Student: The target is an HTH arsR-type domain-containing protein from Gammaproteobacteria.

Target sequence: MDSIESAKVLKELGHPERLRVFQELSDVGLEGITVGELRDRLKLNGSTLSNYLSNLVAVNLVVQVREGKSIRCTANYDTFDAAFDYIRRNCGKCPATY

Starting Fv, each chain numbered sequentially: VH: EVQLVESGGGLVKPGGSLKLSCAASGFTFSDYYMSWVRQTPEKRLEWVAMIRRYNGLAYYPDSVKGRFTISRDNAKNTLYLQMSSLRSEDTAMYYCARTTPDFYFDYWGQGTLVTVSS VL: DIQMTQSPASQSASLGESVTITCLASQTINGYLAWYQQKPGKSPQLLIYAASNLADGVPSRFSGSGSGTKFSFKISSLQAEDFVSYYCQQSLSDVLTFGGGTKLEIK

Structure prediction before any mutation:
Amino acid sequence: MDSIESAKVLKELGHPERLRVFQELSDVGLEGITVGELRDRLKLNGSTLSNYLSNLVAVNLVVQVREGKSIRCTANYDTFDAAFDYIRRNCGKCPATY
Amino acid sequence: EVQLVESGGGLVKPGGSLKLSCAASGFTFSDYYMSWVRQTPEKRLEWVAMIRRYNGLAYYPDSVKGRFTISRDNAKNTLYLQMSSLRSEDTAMYYCARTTPDFYFDYWGQGTLVTVSS
Amino acid sequence: DIQMTQSPASQSASLGESVTITCLASQTINGYLAWYQQKPGKSPQLLIYAASNLADGVPSRFSGSGSGTKFSFKISSLQAEDFVSYYCQQSLSDVLTFGGGTKLEIK
Repeated sequence: MDSIESAKVLKELGHPERLRVFQELSDVGLEGITVGELRDRLKLNGSTLSNYLSNLVAVNLVVQVREGKSIRCTANYDTFDAAFDYIRRNCGKCPATY
Repeated sequence: EVQLVESGGGLVKPGGSLKLSCAASGFTFSDYYMSWVRQTPEKRLEWVAMIRRYNGLAYYPDSVKGRFTISRDNAKNTLYLQMSSLRSEDTAMYYCARTTPDFYFDYWGQGTLVTVSS
Repeated sequence: DIQMTQSPASQSASLGESVTITCLASQTINGYLAWYQQKPGKSPQLLIYAASNLADGVPSRFSGSGSGTKFSFKISSLQAEDFVSYYCQQSLSDVLTFGGGTKLEIK
């Protein structure tokens, strides 16, 4: 992941409601949750949630798979890890881990 | 005790395909990144693939990109390397390597030999 | 890609001497450098990570130093088992690269 990709990921997470959407998806785990169920849990209207999910999908933080008339959303943990790894590695005073 | 055991190497003709496997034990496999590293007959070490822990996000050098695919099955504690369009310069000992978050290779298998020759 | 230039390619030395091996990176790598030892017929083993940290079980006669683009690996008081091959590796980028290696031979 390069600096441009990492900055785009961080920009989308830097919004409180999009961060809350991502946190809910990450807590669900690799099985994911449908858009309808996610909307109900977060108490968001459909157009607002759709906009947030579109932004998260665009930076590959969320993956959507169609299941008939439903859409299942999963968090992409590897994208999250890659963005924060980039920042840590390119911090000249940040200690390396193991 | 950490163990990594590679298999699937052999003799293959140019343009052919092979799939390598690495059985992991002695650690929580899903906590680590995993890599394939090869050593050429000239003894040069070349990293050829790395995969992150969960969603299959993978990295390749240009020399193998589009020809090699790294994958993992966390339920089976197994790492894979699908190689296609093989060339003579792909002849090497292929090592499975456990990869830390800072991309160091802290445990290596014994290797499996791939020979690409007519 | 980050190129790693390792020198020397080979080095002769006597038991009890000290040797230094150098790796130069084509750009700053922020201390993300490892050193590996490889005995004949065996896989590589990690000796040093993050430029200067000894991996578990590695004798204190091995040390690493450096920052930016220039990194050094030193063996003090060479023992017979140390006359094998050594490699550096950078891990700053998603494209990982090794130095060309150094074969250490007994004089």

Tutor: Nothing here was measured; all structures and binding effects are model predictions.

Student: Is HC Asn55Gln + Leu57Met harmful or helpful?

Tutor: Helpful, the model predicts. In CDR-H2, Gln55 keeps asparagine's hydrogen bonds to the backbone of target Tyr77 and Asp78 and adds one to Ala75. Met57 still lies against target Asp78 and now reaches Thr79. Longer reach may help at either position. This becomes the template.

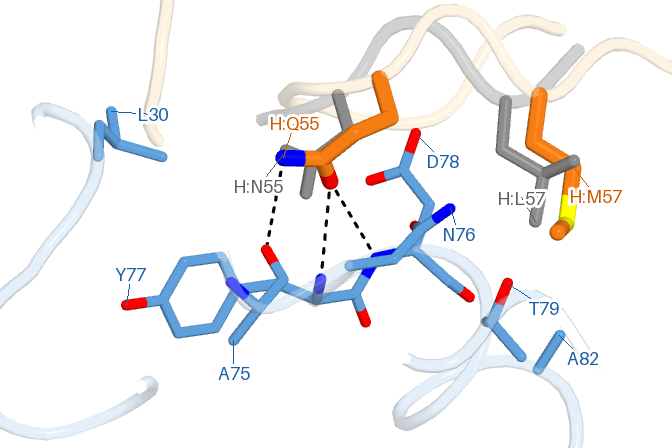
HC Asn55Gln + Leu57Met beside target Ala75 to Thr79, with old side chains gray, new ones orange and target residues blue. Throughout, dashed lines are the polar contacts of just the one model drawn; the text goes by what most predictions agree on, which may be fewer bonds.

Student: How would you categorise HC Arg52Lys + Tyr54Gln?

Tutor: Strongly affinity-reducing, by prediction. In the template, Arg52 forms a salt bridge with target Asp85, and Tyr54 rests on target Leu30 and Tyr77. The variant has no reliable pose, so its contacts are unknown. Lysine keeps the charge, so arginine's shape, the aromatic ring or both may matter.

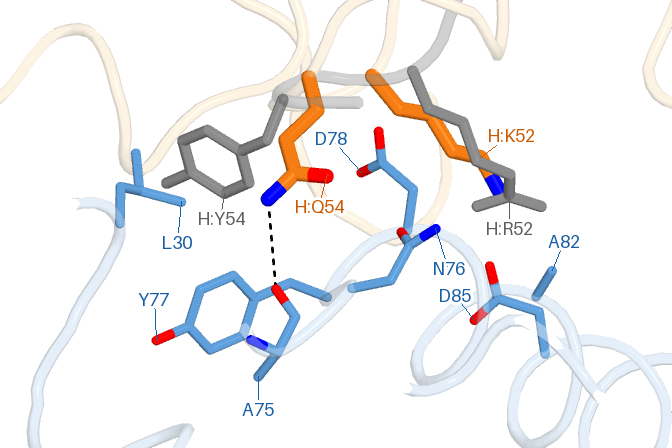
HC Arg52Lys + Tyr54Gln with target Leu30, Tyr77, Asp78 and Asp85.

Student: HC Arg52Ile + Tyr59Asp: good idea or bad?

Tutor: Bad; predicted binding drops sharply, again without a trustworthy pose. Isoleucine cannot pair with target Asp85, and replacing Tyr59, which only grazes target Met1 and Ala82, brings negative charge toward an acidic surface. Either could be responsible.

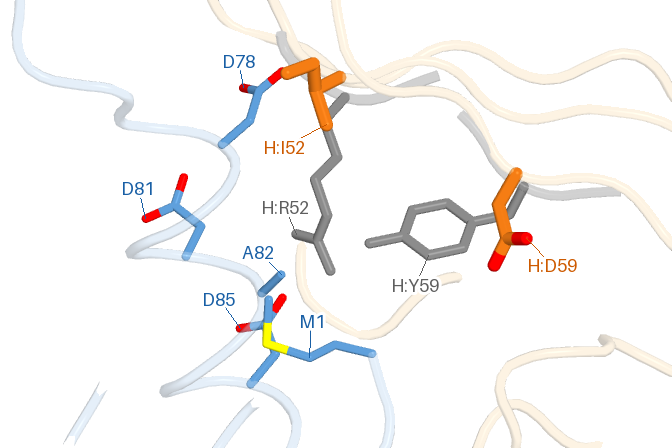
HC Arg52Ile + Tyr59Asp, overlaid on the template's pose, with target Met1, Asp78, Ala82 and Asp85.

Student: Does LC Ala50Lys + Leu92Tyr help or harm?

Tutor: Neither, in the model. Both keep their packing, on target Ala96 and Arg89 respectively. Lys50 adds a hydrogen bond to the target's Cys94 backbone, and Tyr92 one to target Asn90. But HC Thr100 and Asp102 lose contacts with target Tyr98, perhaps cancelling the gains. The template stays.

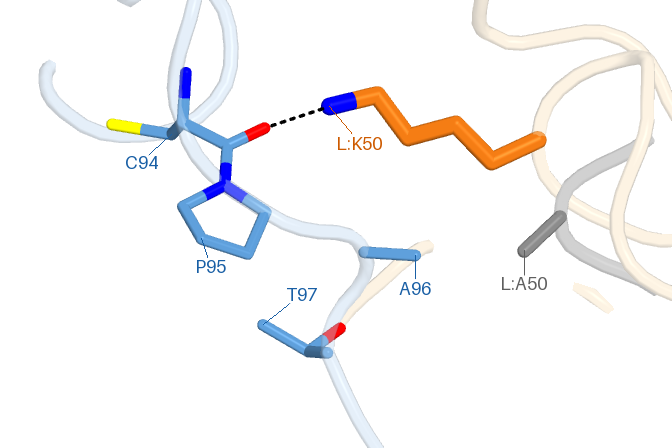
LC Ala50Lys with target Cys94 to Thr97.

Student: Which category fits HC Arg53Ser + Gln55Thr?

Tutor: Affinity-neutral, as computed, so it is not kept. Ser53 gives up the salt bridge to target Asp81. Thr55 trades bonds to the target's backbone for bonds to Asn76 and Asp78. That salt bridge seems dispensable, at least in this pairing.

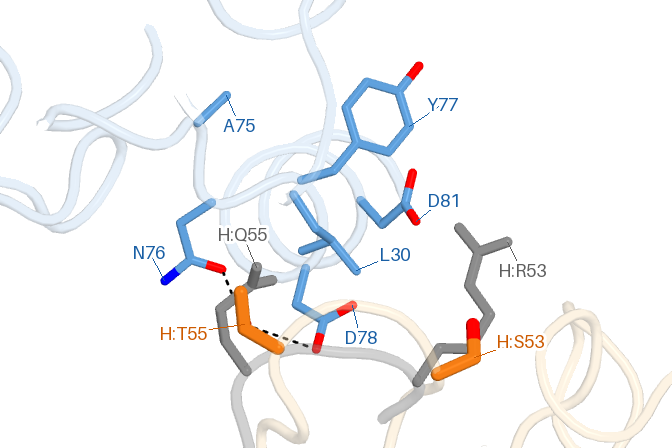
HC Arg53Ser + Gln55Thr with target Asn76, Asp78 and Asp81.

Student: Is HC Pro101His + LC Leu92Phe a good idea?

Tutor: Yes, predicted affinity rises. In CDR-H3, the backbone at position 101 bonded to target Arg89 and now bonds to Arg88 too, possibly because removing proline frees the loop. Phe92 covers target Arg89 as leucine did, with a flat face suited to arginine. Their shares cannot be separated, and both enter the template.

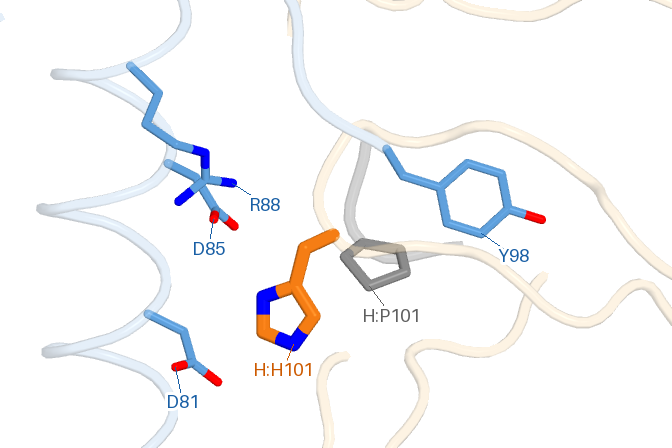
HC Pro101His with target Asp85, Arg88 and Tyr98.

Student: Harmful or helpful: HC Met57Leu + LC Val95His?

Tutor: Harmful, the prediction says. Leu57 keeps target Asp78 but loses methionine's contact with Ala82. LC position 95 has no stable target contact either way. The shorter reach is a plausible cause, though histidine could disturb CDR-L3.

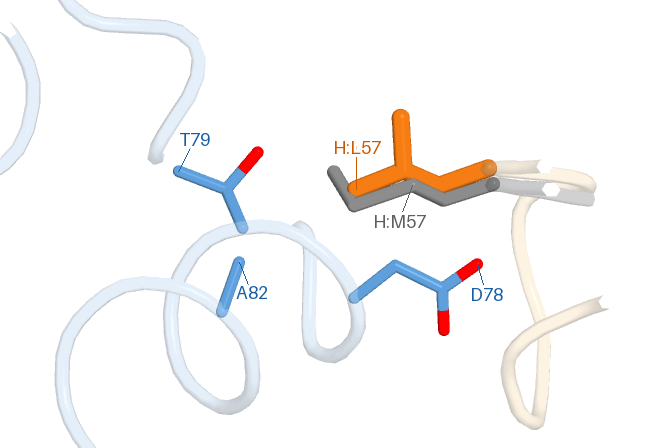
HC Met57Leu with target Asp78, Thr79 and Ala82.

Student: How do you classify HC Gly56Asp + Tyr59Phe?

Tutor: As greatly reducing modelled affinity. Gly56's backbone hydrogen bond to target Asp78 disappears, while Phe59 stays marginal, brushing target Met1. Aspartate probably repels Asp78 or strains a turn that suits glycine, although losing tyrosine's hydroxyl may count too.

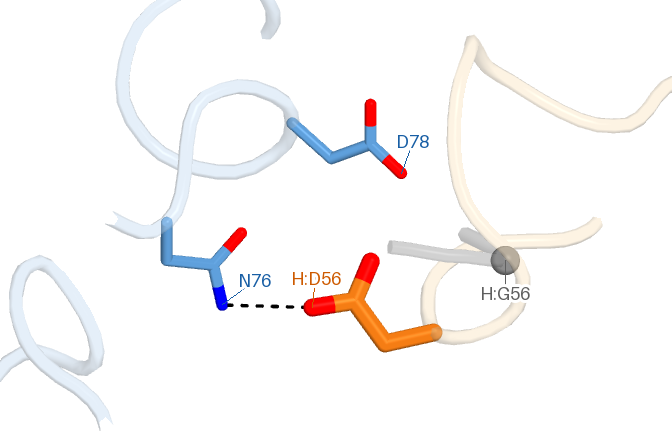
HC Gly56Asp with target Asn76 and Asp78.

Student: Good or bad for binding: HC Tyr33His + LC Tyr32Gln?

Tutor: Very bad, by prediction. In CDR-H1, Tyr33 touches and hydrogen-bonds to target Asp85; histidine loses both contacts. In CDR-L1, Gln32 still meets target Arg89 but drops the bond to Arg88's backbone. Both replacements may be too short.

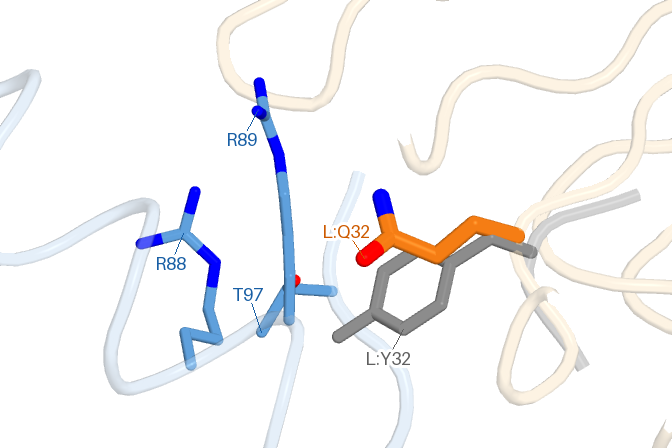
LC Tyr32Gln with target Arg88, Arg89 and Thr97.

Student: Would HC Tyr33Phe + Thr100Ser harm or help?

Tutor: It is expected to harm. Phe33, lacking the hydroxyl, lets go of target Asp85. Ser100, lacking threonine's methyl, no longer packs against target Tyr98. Each small deletion apparently removes a contact.

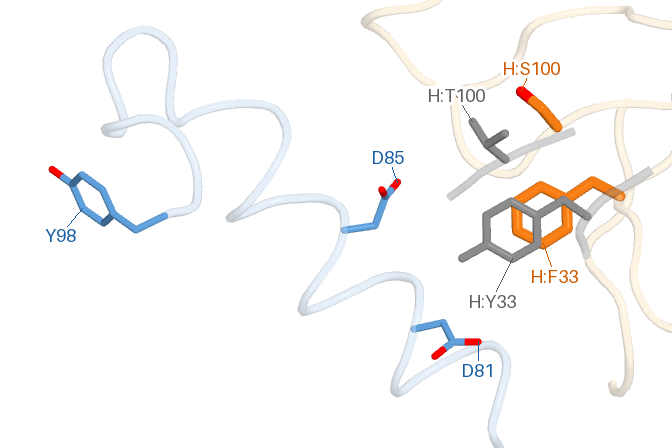
HC Tyr33Phe + Thr100Ser with target Asp81, Asp85 and Tyr98.

Student: Categorise HC Arg53Phe + Asp106Glu.

Tutor: Severely affinity-reducing, in the model. Phe53 loses the salt bridge to target Asp81 and the backbone bond to Asp78, while Glu106 keeps aspartate's bond and packing with target Tyr98. Serine at 53 was tolerated, so the lost bonds alone are a poor explanation. A bulky hydrophobic ring may suit this acidic patch badly, or glutamate may carry a hidden cost.

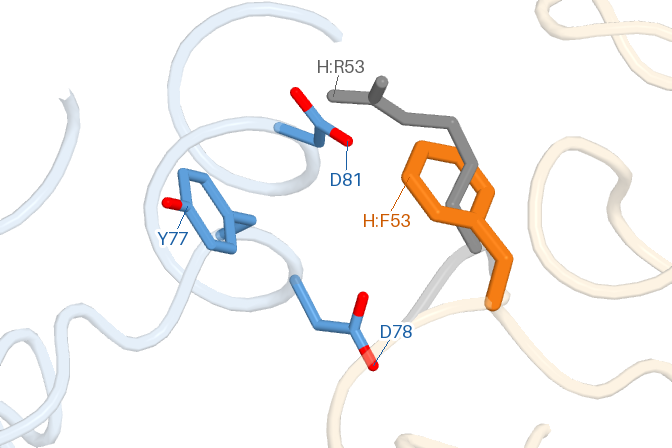
HC Arg53Phe with target Tyr77, Asp78 and Asp81.

Student: HC Gly56Glu + LC Asn30Asp: good idea or bad?

Tutor: Bad; computed binding falls steeply. Glu56, like aspartate earlier, loses the bond to target Asp78. Asp30 loses asparagine's bond to the target's Arg89 backbone, presumably because a carboxylate cannot donate one. Being near an arginine brings it no salt bridge.

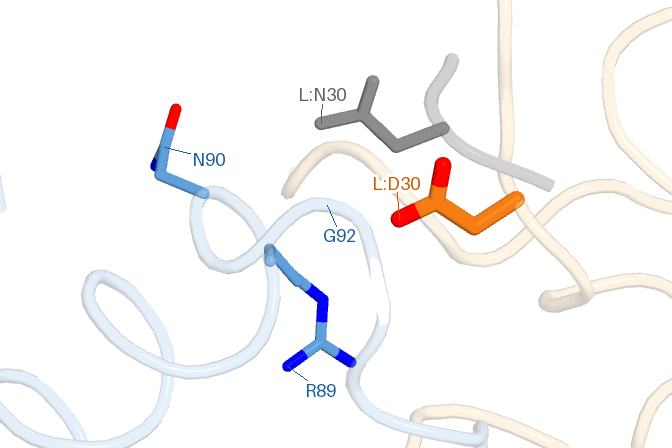
LC Asn30Asp with target Arg89, Asn90 and Gly92.

Student: Is HC Met57Leu + LC Phe92His helpful or harmful?

Tutor: Harmful, as modelled. Leu57 again loses target Ala82. His92 stays against target Arg89 and even adds a bond to its backbone. Two setbacks with leucine point toward methionine at 57, though neither isolates it.

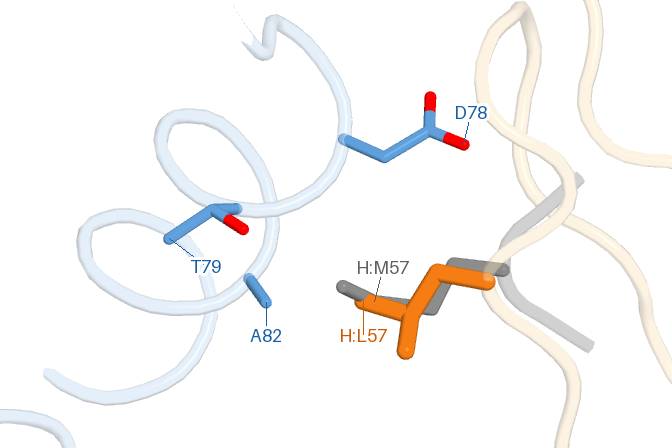
HC Met57Leu with target Asp78, Thr79 and Ala82.

Student: Where does HC Phe103Gly + LC Asn53Met fall?

Tutor: It is predicted to enhance affinity. Gly103 gives up phenylalanine's packing on target Arg89, and Met53 merely grazes target Ala96, where asparagine had no steady contact. Meanwhile, Arg89 loses its bond to LC Ser91 but gains a salt bridge with LC Asp94. Removing the ring may let that arginine shift, though this is only an inference. This is the new template.

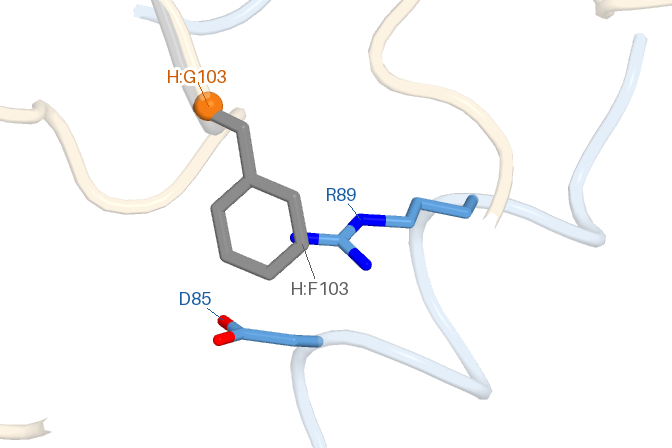
HC Phe103Gly with target Asp85 and Arg89.

Student: Is HC Arg52His + LC Tyr49Thr good or bad for binding?

Tutor: Bad; predicted binding drops. His52 keeps its packing and bonds to the target's Asp78 backbone, but the Asp85 salt bridge is gone. In the framework, Thr49 loses tyrosine's packing on target Tyr98, whose contacts with HC Thr100 and Asp102 also thin out. Both losses could contribute.

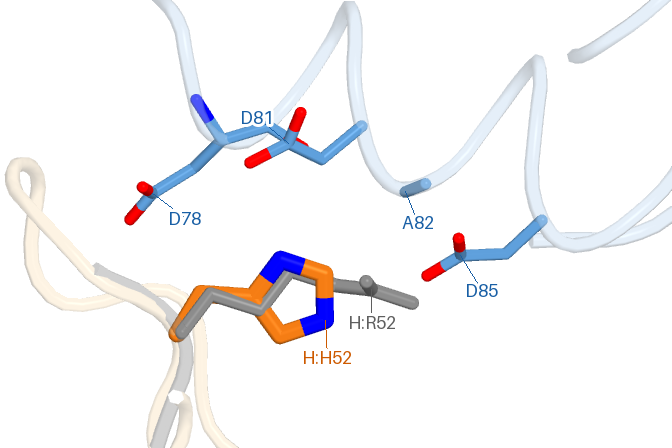
HC Arg52His with target Asp78, Ala82 and Asp85.

Student: Does HC Tyr59Trp + Asp106Asn harm or help?

Tutor: It harms badly, by prediction, and no dependable pose emerges. Tryptophan adds bulk where Tyr59 hardly meets the target, and asparagine removes the charge from a residue bonded to target Tyr98. Without new contacts to read, the cause stays open.

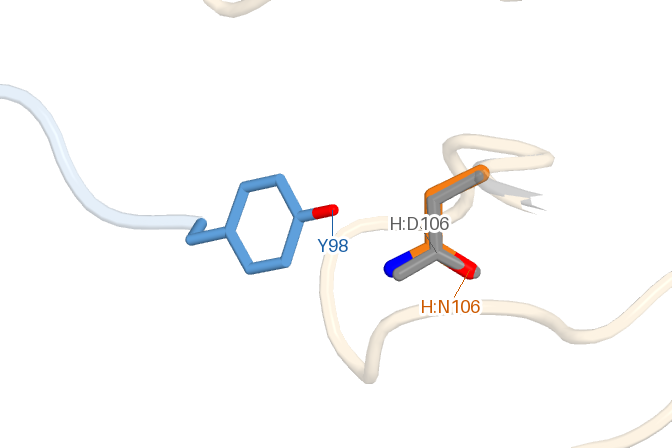
HC Asp106Asn, overlaid on the template's pose, with target Tyr98.

Student: Which design comes out best?

Tutor: The current template, carrying HC Asn55Gln + Leu57Met + Pro101His + Phe103Gly and LC Asn53Met + Leu92Phe. It is predicted to bind far better than the start, with a confidently modelled interface.

Final sequence: VH: EVQLVESGGGLVKPGGSLKLSCAASGFTFSDYYMSWVRQTPEKRLEWVAMIRRYQGMAYYPDSVKGRFTISRDNAKNTLYLQMSSLRSEDTAMYYCARTTHDGYFDYWGQGTLVTVSS VL: DIQMTQSPASQSASLGESVTITCLASQTINGYLAWYQQKPGKSPQLLIYAASMLADGVPSRFSGSGSGTKFSFKISSLQAEDFVSYYCQQSFSDVLTFGGGTKLEIK

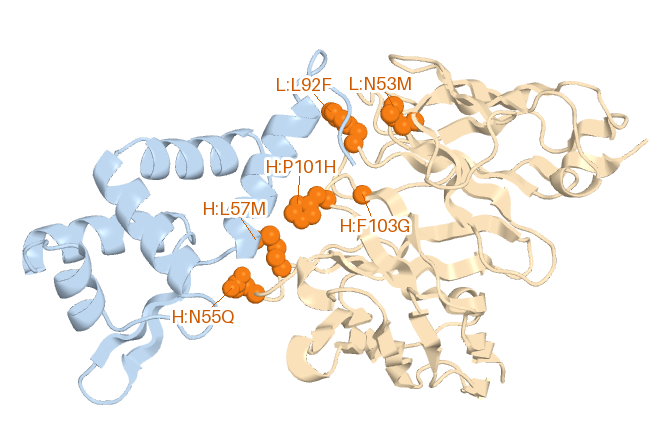
The final complex, with the target pale blue, the binder pale orange and the changed side chains as orange spheres.

Student: What does this target want from a binder?

Tutor: The predictions favor covering three patches, though paired mutations leave individual credit uncertain.

Around target Asp78 and Asp85, they favor CDR-H2 backbone hydrogen bonds, glycine at HC 56, a long flexible methionine at HC 57 and a polar side chain such as glutamine at HC 55. HC Arg52 and Tyr33 supply charge and a hydroxyl to Asp85, while HC Tyr54 covers target Leu30 and Tyr77.

Around target Arg88 and Arg89, they favor the acids HC Asp102 and LC Asp94, the rings of LC Tyr32 and Phe92, the donor LC Asn30 and possibly free space at HC 103.

At target Tyr98, they favor packing from LC Tyr49 and HC Thr100, with hydrogen bonds from HC Asp102 and Asp106.

Avoid acids at HC 56 or LC 30, a bulky hydrophobe at HC 53, and replacing HC Arg52 or Tyr33. Be wary of changing HC Tyr59 or Asp106 too: every variant that did so was predicted to bind far worse, even when the change looked conservative.